The binder covers a largely hydrophobic surface on a bacterial diguanylate cyclase, formed by the target's N-terminal helix and neighboring loops, with basic side chains around the rim. It is a 72-residue minibinder of three helices. Every structure and binding effect described here is computed, and none is measured.

Target sequence: MFEFWNAIKKQRFEEEVKKIEDEISRSKRFNYSFGVFVVDISHTTPKGISNLMPGKTISFHLMRKYIRGYDKLFGPFFRRYYIILPQSDRNAVNAVKQRIYKLAEEYNWGDLSIGEAVYDEDGKSALALLDTAISRLSS

Starting binder: DEVEKLTREEGLKLLKEQADVIIDKINQGDGELERRASRARGYWKKAKYQLQVKGNKRLFVEYFNLASKQLQ

Co-folded model of the target and the binder:
């Protein structure tokens, strides 16, 4: 019934996995860690009218402003944003997580939830990192 | 028959998820991708109308799939 939609969902998931796989390859080569965020916006305050597309564009631009230029921000997909934080250890990942929560509070986005994973502490494959980050979405 | 099993709540969830993809393509697309996303938005609005106003699940599915084709 939804063949095109299911293909889009599969393609988007594969693109996310590939981007994380690319970062794993770089981190192995140069002996770095990196962070992955899954940012769930399912419970944030929806903005605007269905005809205008919600104000998630504002949230994207604000998140972009508060992460580094070489950090990678993807989405929204299926009520989530995805962030890759190259060359980041646990402490750096936690600092960025707190900055995003503070941003959400300052702009009254509602209930934002962030799950994080750090390569290679939390997993050595893209799927393991994503599973860990998703499992850490608000308890 | 399969269409009739679709609940209004499930249809609304699909619409919100598709809106996310449309927004992403508009925000990150160039002119070509942006034009396809704008056509997808048109079909998305028709799907929403059929689900929420008319209660027509068959036309909802048809317009939802037309939007999805534009987003491929």
């Amino acid at each position: 019934m939804f063949e095109f939609w299911n293909a889009i969902k599969k393609q988007r998931f594969e693109e996310e996995v590939k981007k994380i796989e690319d970062e794993i390859s770089r981190s192995k080569r140069f002996n770095y860690s990196f962070g992955v965020f899954v940012v769930d916006i399912s419970h944030t305050t929806p903005k605007g009218i269905s005809n205008l597309m919600p104000g998630k564009t504002i949230s994207f631009h604000l998140m972009r402003k508060y992460i580094r230029g070489y950090d990678k921000l993807f989405g929204p997909f299926f009520r989530r944003y995805y962030i890759i934080l190259p060359q980041s250890d646990r402490n750096a990942v936690n600092a960025v997580k707190q900055r995003i929560y503070k941003l959400a509070e300052e702009y009254n986005w509602g209930d934002l939830s962030i799950g994080e994973a750090v390569y290679d502490e939390d997993g050595k494959s893209a799927l393991a990192l994503l599973d860990t980050a998703i499992s850490r979405l608000s308890s | 028959d399969e269409v009739e099993k679709l609940t209004r709540e499930e249809g609304l969830k699909l619409l919100k998820e598709q809106a996310d993809v449309i927004i992403d393509k508009i925000n990150q697309g160039d002119g070509e991708l942006e034009r396809r996303a704008s056509r997808a938005r048109g079909y998305w609005k028709k799907a929403k109308y059929q689900l929420q106003v008319k209660g027509n699940k068959r036309l909802f599915v048809e317009y939802f799939n037309l939007a999805s084709k534009q987003l491929q």

Each candidate is compared with the parent sequence, the best design up to that point. All edits are in the binder.

## Positions 18, 41 and 48

Q: What does Q18Y/R41V/K48E do?

A: Predicted affinity decreases sharply, and no reliable pose emerges. In the parent, Gln18 rests on the target's Trp5 and Arg41 on its Met53, while Lys48 has no stable partner. Short, branched valine may fail to reach Met53, though any of the edits could be responsible.

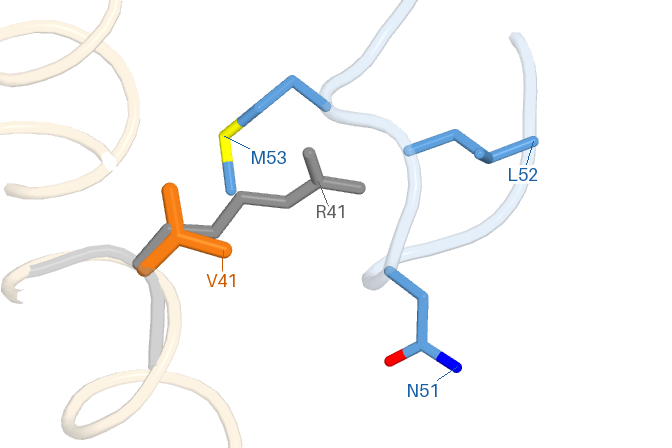
R41V on the parent's pose near target Leu52 and Met53, with the old side chain gray, the new one orange and target residues blue. Throughout, dashed lines are the polar contacts of just the one model drawn; the description keeps to bonds found in a majority of the models.

## Two tyrosines

Q: How does R41Y/F64Y fare?

A: There is a large decrease in predicted affinity, leaving the pose uncertain. Binder Arg41 meets target Met53, and binder Phe64 lies against target Phe2 and Trp5. Tyrosine at 64 may bury a hydroxyl without a hydrogen-bond partner.

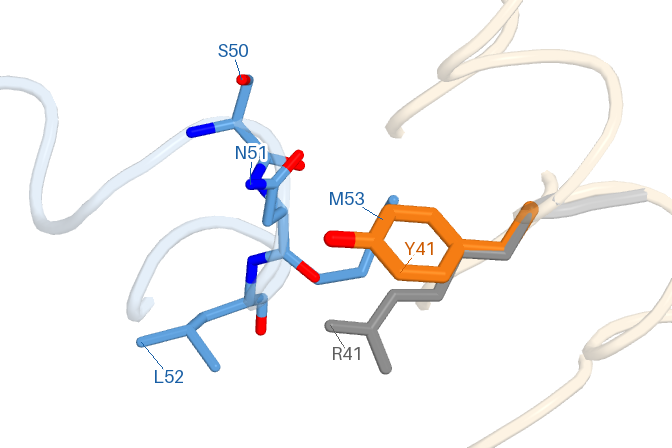
R41Y on the parent's pose, near target Asn51, Leu52 and Met53.

## Positions 14, 24 and 60

Q: What follows from L14N/D24R/F60L?

A: Predicted affinity decreases greatly, with no dependable placement. The parent's Asp24 forms a salt bridge with target Arg12, which arginine would replace with like charges. The binder's Leu14 also covers target Phe2, a role that suits polar asparagine poorly, while its Phe60 only grazes that ring.

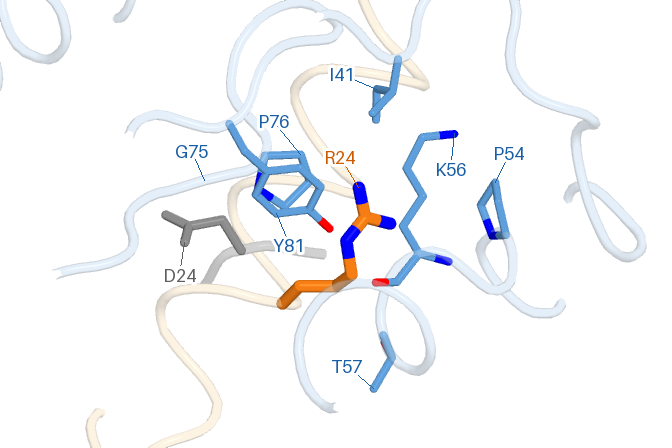
D24R on the parent's pose, near target Lys56, Gly75 and Pro76.

## Two isoleucines and an arginine

Q: And L14I/A19R/V61I?

A: The predicted affinity decreases steeply, and the complex becomes uncertain. Binder Leu14 and Val61 both touch target Phe2, so isoleucine keeps their chemistry but may disturb their fit. Ala19 only brushes target Met53, and arginine may be too large there.

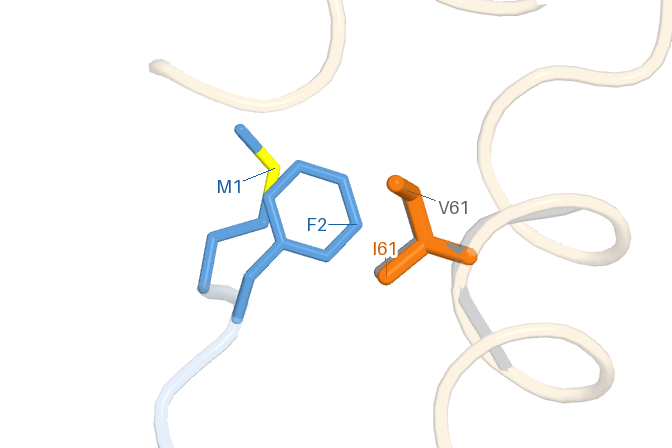
V61I on the parent's pose, beside target Met1 and Phe2.

## Positions 21, 41 and 48

Q: What happens with V21E/R41Y/K48Q?

A: A large decrease in predicted affinity follows, without a convincing pose. Binder Val21 lies against target Trp5, where glutamate would probably pay to shed its water. Tyr41 again replaces a contact with target Met53, so position 21 cannot take the blame alone.

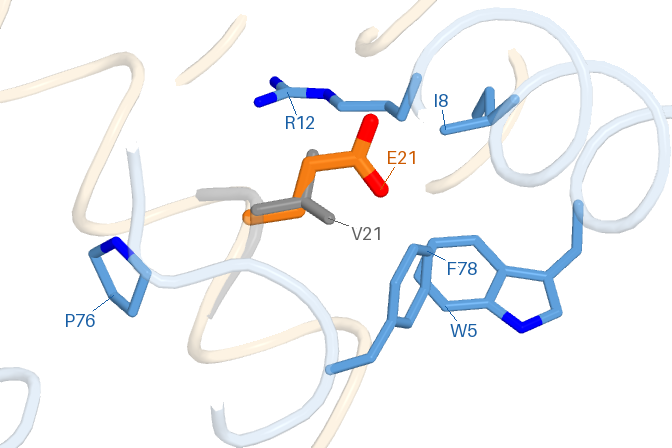
V21E on the parent's pose, near target Trp5, Ile8, Arg12 and Phe78.

## Positions 2, 14 and 68

Q: Where does E2I/L14Y/S68L lead?

A: Predicted affinity decreases heavily, and no pose is trustworthy. The parent's Glu2 touches target Met1, its Leu14 touches target Phe2, and its Ser68 sits against target Phe4 and Trp5. Tyrosine and leucine may crowd these aromatic rings.

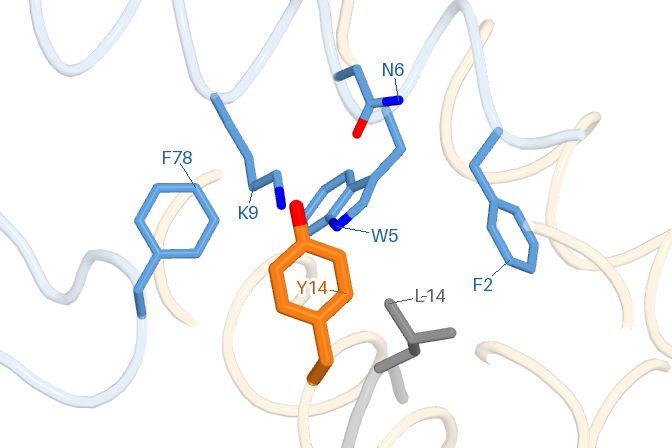
L14Y on the parent's pose, near target Phe2, Trp5 and Phe78.

## Positions 17, 22 and 71

Q: What is the effect of E17D/I22T/L71I?

A: It brings a large decrease in predicted affinity and an unresolved pose. Binder Glu17 reaches target Trp5 and Phe78, Ile22 meets target Met53, and Leu71 skims target Ile8. Aspartate is shorter and threonine more polar, so both may cover less hydrophobic surface.

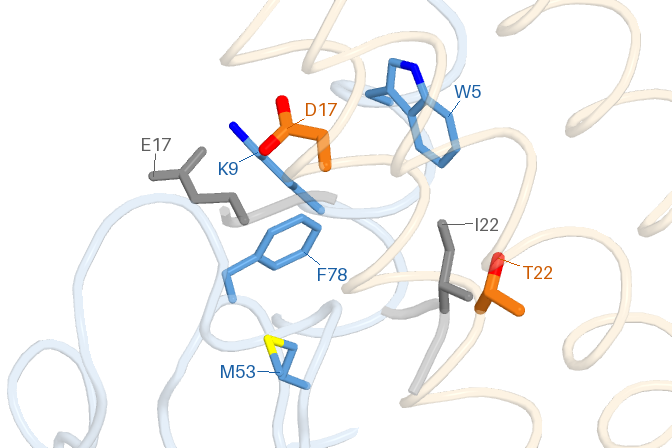
E17D and I22T, with target Trp5, Lys9, Met53 and Phe78.

## Three charged residues

Q: How does E2L/K45L/K69V compare?

A: Predicted affinity decreases by a wide margin, with no reliable docking. Binder Glu2 touches target Met1 and Lys69 touches target Phe4, while Lys45 has no lasting contact. Valine gives up lysine's reach, but the contacts do not clearly explain so large a loss.

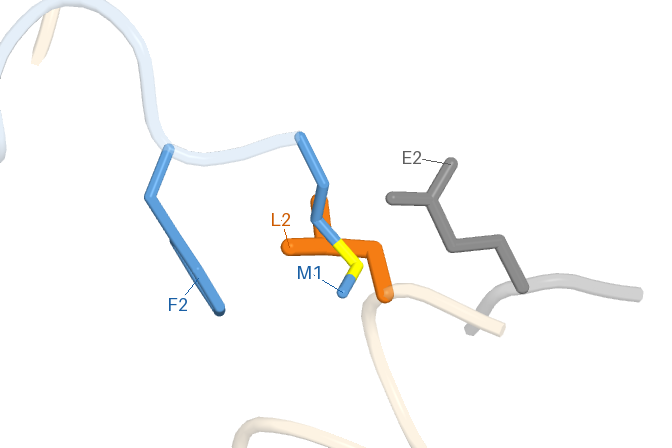
E2L on the parent's pose, beside target Met1 and Phe2.

## Positions 20, 61 and 64

Q: What comes of D20T/V61I/F64Y?

A: Predicted affinity decreases sharply, and the binder has no settled position. Its Asp20 nestles against target Pro76 and Phe77, hydrogen-bonds to the backbone of Phe78 and Arg79, and forms a salt bridge with Arg79. Threonine cannot reproduce this charged network. However, V61I and F64Y, both beside target Phe2, also appear in earlier losses.

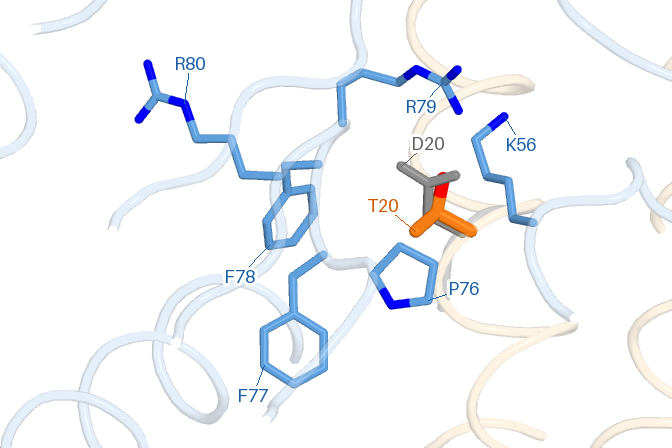
D20T on the parent's pose, beside the target segment from Pro76 to Arg80.

## Positions 2, 22 and 23

Q: What about E2S/I22L/I23V?

A: The result is a large decrease in predicted affinity and a doubtful pose. Binder Ile22 and Ile23 both meet target Met53, with Ile23 extending to Pro54 and Pro76. Reshaping one and shortening the other may loosen this patch, while serine may lose Glu2's contact with target Met1.

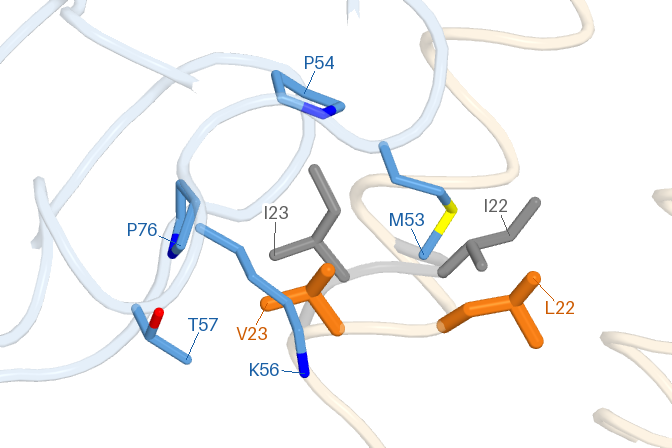
I22L and I23V, near target Met53, Pro54 and Pro76.

## Positions 21, 41 and 72

Q: What does V21F/R41E/Q72A do?

A: Predicted affinity increases, and this candidate becomes the parent sequence. Where binder Val21 touches only target Trp5, Phe21 also reaches Ile8, Phe77 and Phe78, plausibly filling the space between helix and loop. Glu41 keeps target Met53 and adds Leu52, while Ala72 keeps target Ile8 but loses Phe4. Elsewhere, binder Asp24 gains target Pro76 and Ile23 loses Pro54. The phenylalanine is an appealing explanation, but its effect is not isolated.

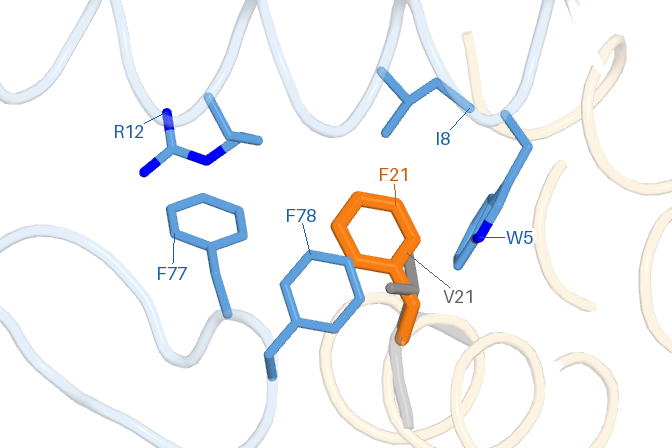
V21F, with the old binder laid onto the new pose, among target Trp5, Ile8, Phe77 and Phe78.

## Positions 45 and 68

Q: How does K45R/S68A fare?

A: There is a large increase in predicted affinity, and both edits are carried forward. Neither lysine nor arginine at 45 holds a stable target contact. Binder Ala68 touches target Trp5 as serine does, and Ala72 shifts from target Ile8 to Phe4. These small changes hardly explain the gain, although alanine favors a helix and removes a hydroxyl from a hydrophobic contact.

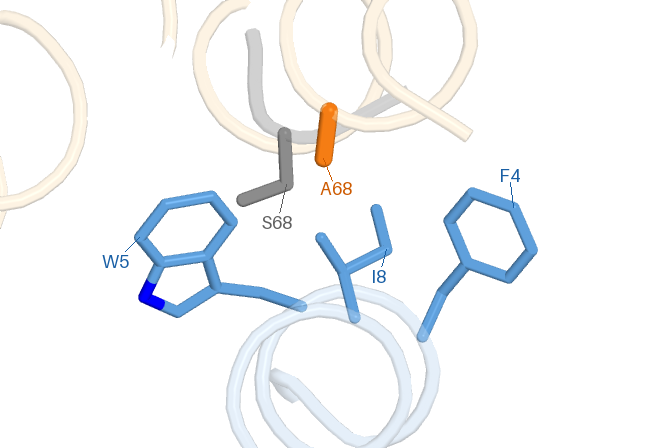
S68A beside target Phe4, Trp5 and Ile8.

## Positions 13, 24 and 65

Q: What follows from K13E/D24N/N65Q?

A: Predicted affinity increases, making this the new parent sequence. Binder Asn24 gives up aspartate's salt bridge with target Arg12 and its contact with Pro76, but hydrogen-bonds to the Gly75 backbone and touches Phe77. Its amide can donate a hydrogen bond, which may suit this loop better. Gln65 keeps the bond to the target's Met1 backbone, and position 13 still has no steady partner.

Elsewhere, binder Glu17 gains a hydrogen bond to target Trp5, and Lys16 gains a contact with Leu52 and a backbone hydrogen bond to Arg79. Binder Phe21, Trp44 and Ala72 lose target Ile8, Ile49 and Phe4, respectively.

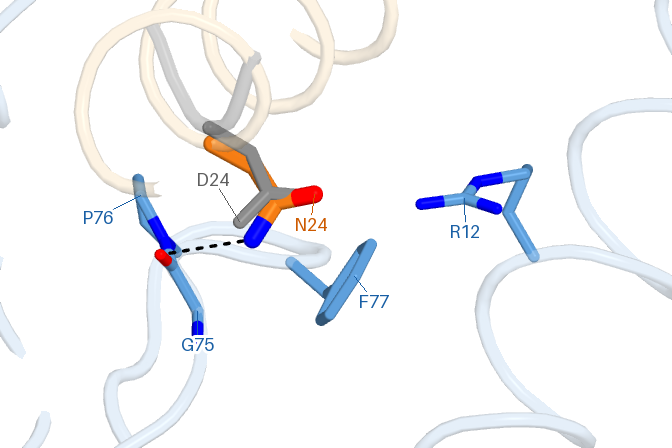
D24N with target Arg12, Gly75, Pro76 and Phe77.

## Positions 24, 27 and 41

Q: What happens with N24S/N27V/E41Q?

A: Predicted affinity decreases greatly, and no credible pose remains. In the parent, Asn24 and Asn27 both hydrogen-bond to the target's Gly75 backbone. Asn27 also bonds to target Tyr81 and rests on target Phe60, while Glu41 forms a salt bridge with target Lys56. Serine may fall short, valine's side chain cannot hydrogen-bond, and glutamine has no charge.

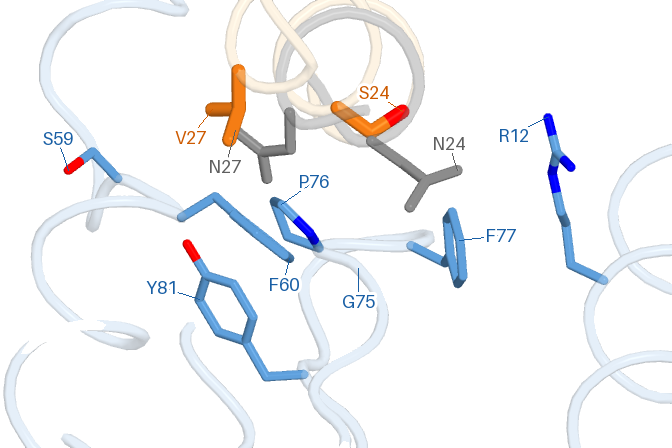
N27V and N24S, near target Phe60, Gly75, Phe77 and Tyr81.

## Positions 21, 48 and 61

Q: Where does F21V/K48M/V61A lead?

A: To a large decrease in predicted affinity, with the pose in doubt. The parent's Phe21 spans target Trp5, Lys9, Arg12, Phe77 and Phe78, too broad a site for valine to be likely to fill. Alanine at 61 offers less surface to target Phe2, and methionine alters Lys48's contact with target Leu52.

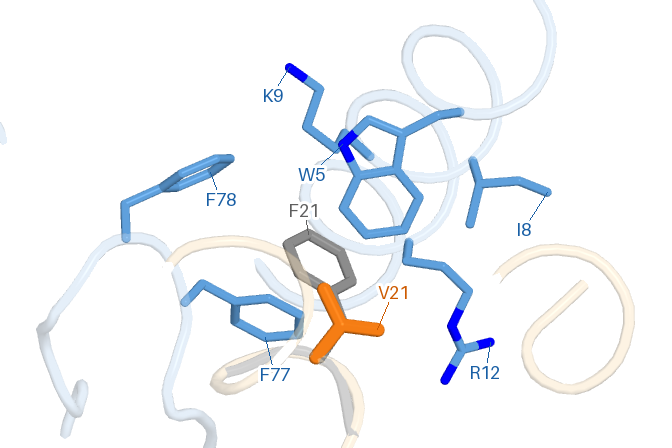
F21V on the parent's pose, among target Trp5, Lys9, Arg12, Phe77 and Phe78.

## Positions 21, 44 and 68

Q: And F21V/W44H/A68S?

A: Predicted affinity decreases steeply, with no dependable pose. Two edits restore starting residues, removing binder Phe21's broad ring and returning a hydroxyl to position 68, beside target Phe4. Binder Trp44 covers target Leu52 and Met53, which smaller, more polar histidine probably does less well.

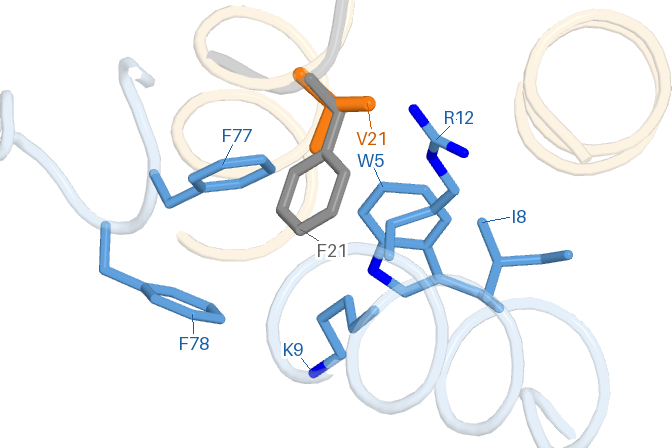
F21V on the parent's pose, near target Trp5, Ile8, Phe77 and Phe78.

## What this target wants

The best design combines V21F/R41E/Q72A, K45R/S68A and K13E/D24N/N65Q. Its predicted affinity is far above that of the starting binder, and its interface is modelled with confidence.

Final binder: DEVEKLTREEGLELLKEQADFIINKINQGDGELERRASRAEGYWRKAKYQLQVKGNKRLFVEYFQLAAKQLA

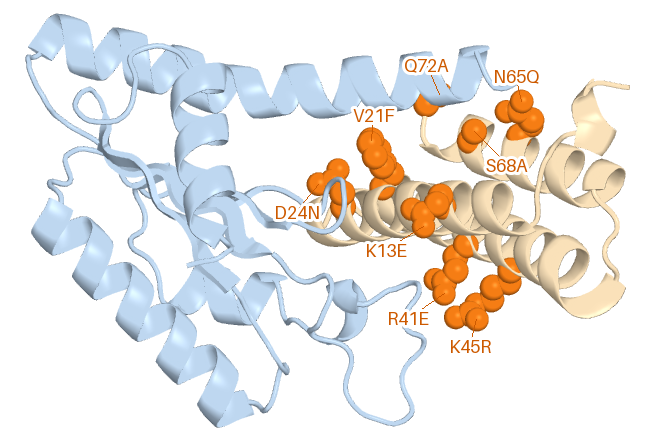
The final complex, with the target pale blue, the binder pale orange and side chains that differ from the start as orange spheres.

Because edits always come in groups, preferences at single positions are inferences. Against the target's N-terminal helix, the predictions favor closely fitted hydrophobic side chains: binder Leu14, Val61 and Phe64 around target Phe2, a small Ala68 beside Phe4, and an aromatic Phe21 linking Trp5 to Phe77 and Phe78. Binder Glu17 adds a hydrogen bond to target Trp5 and a salt bridge with Lys9.

Along the target's Gly75 to Arg79 loop, they favor short polar side chains that bond to backbone: binder Asp20, which also pairs with Arg79, and Asn24 and Asn27. Around target Met53, they favor hydrophobic cover from binder Ile23 and Trp44, with acidic Glu41 facing target Lys56. Binder Arg45 also lies near that lysine despite its like charge, so its value is unclear.

The predictions weigh against charge or a return to valine at binder position 21, bulk at 68, a hydroxyl at 64, arginine at 24 and loss of the acid at 20. Even mild reshaping at 14, 22, 23 and 61 appears only in candidates with much lower predicted affinity.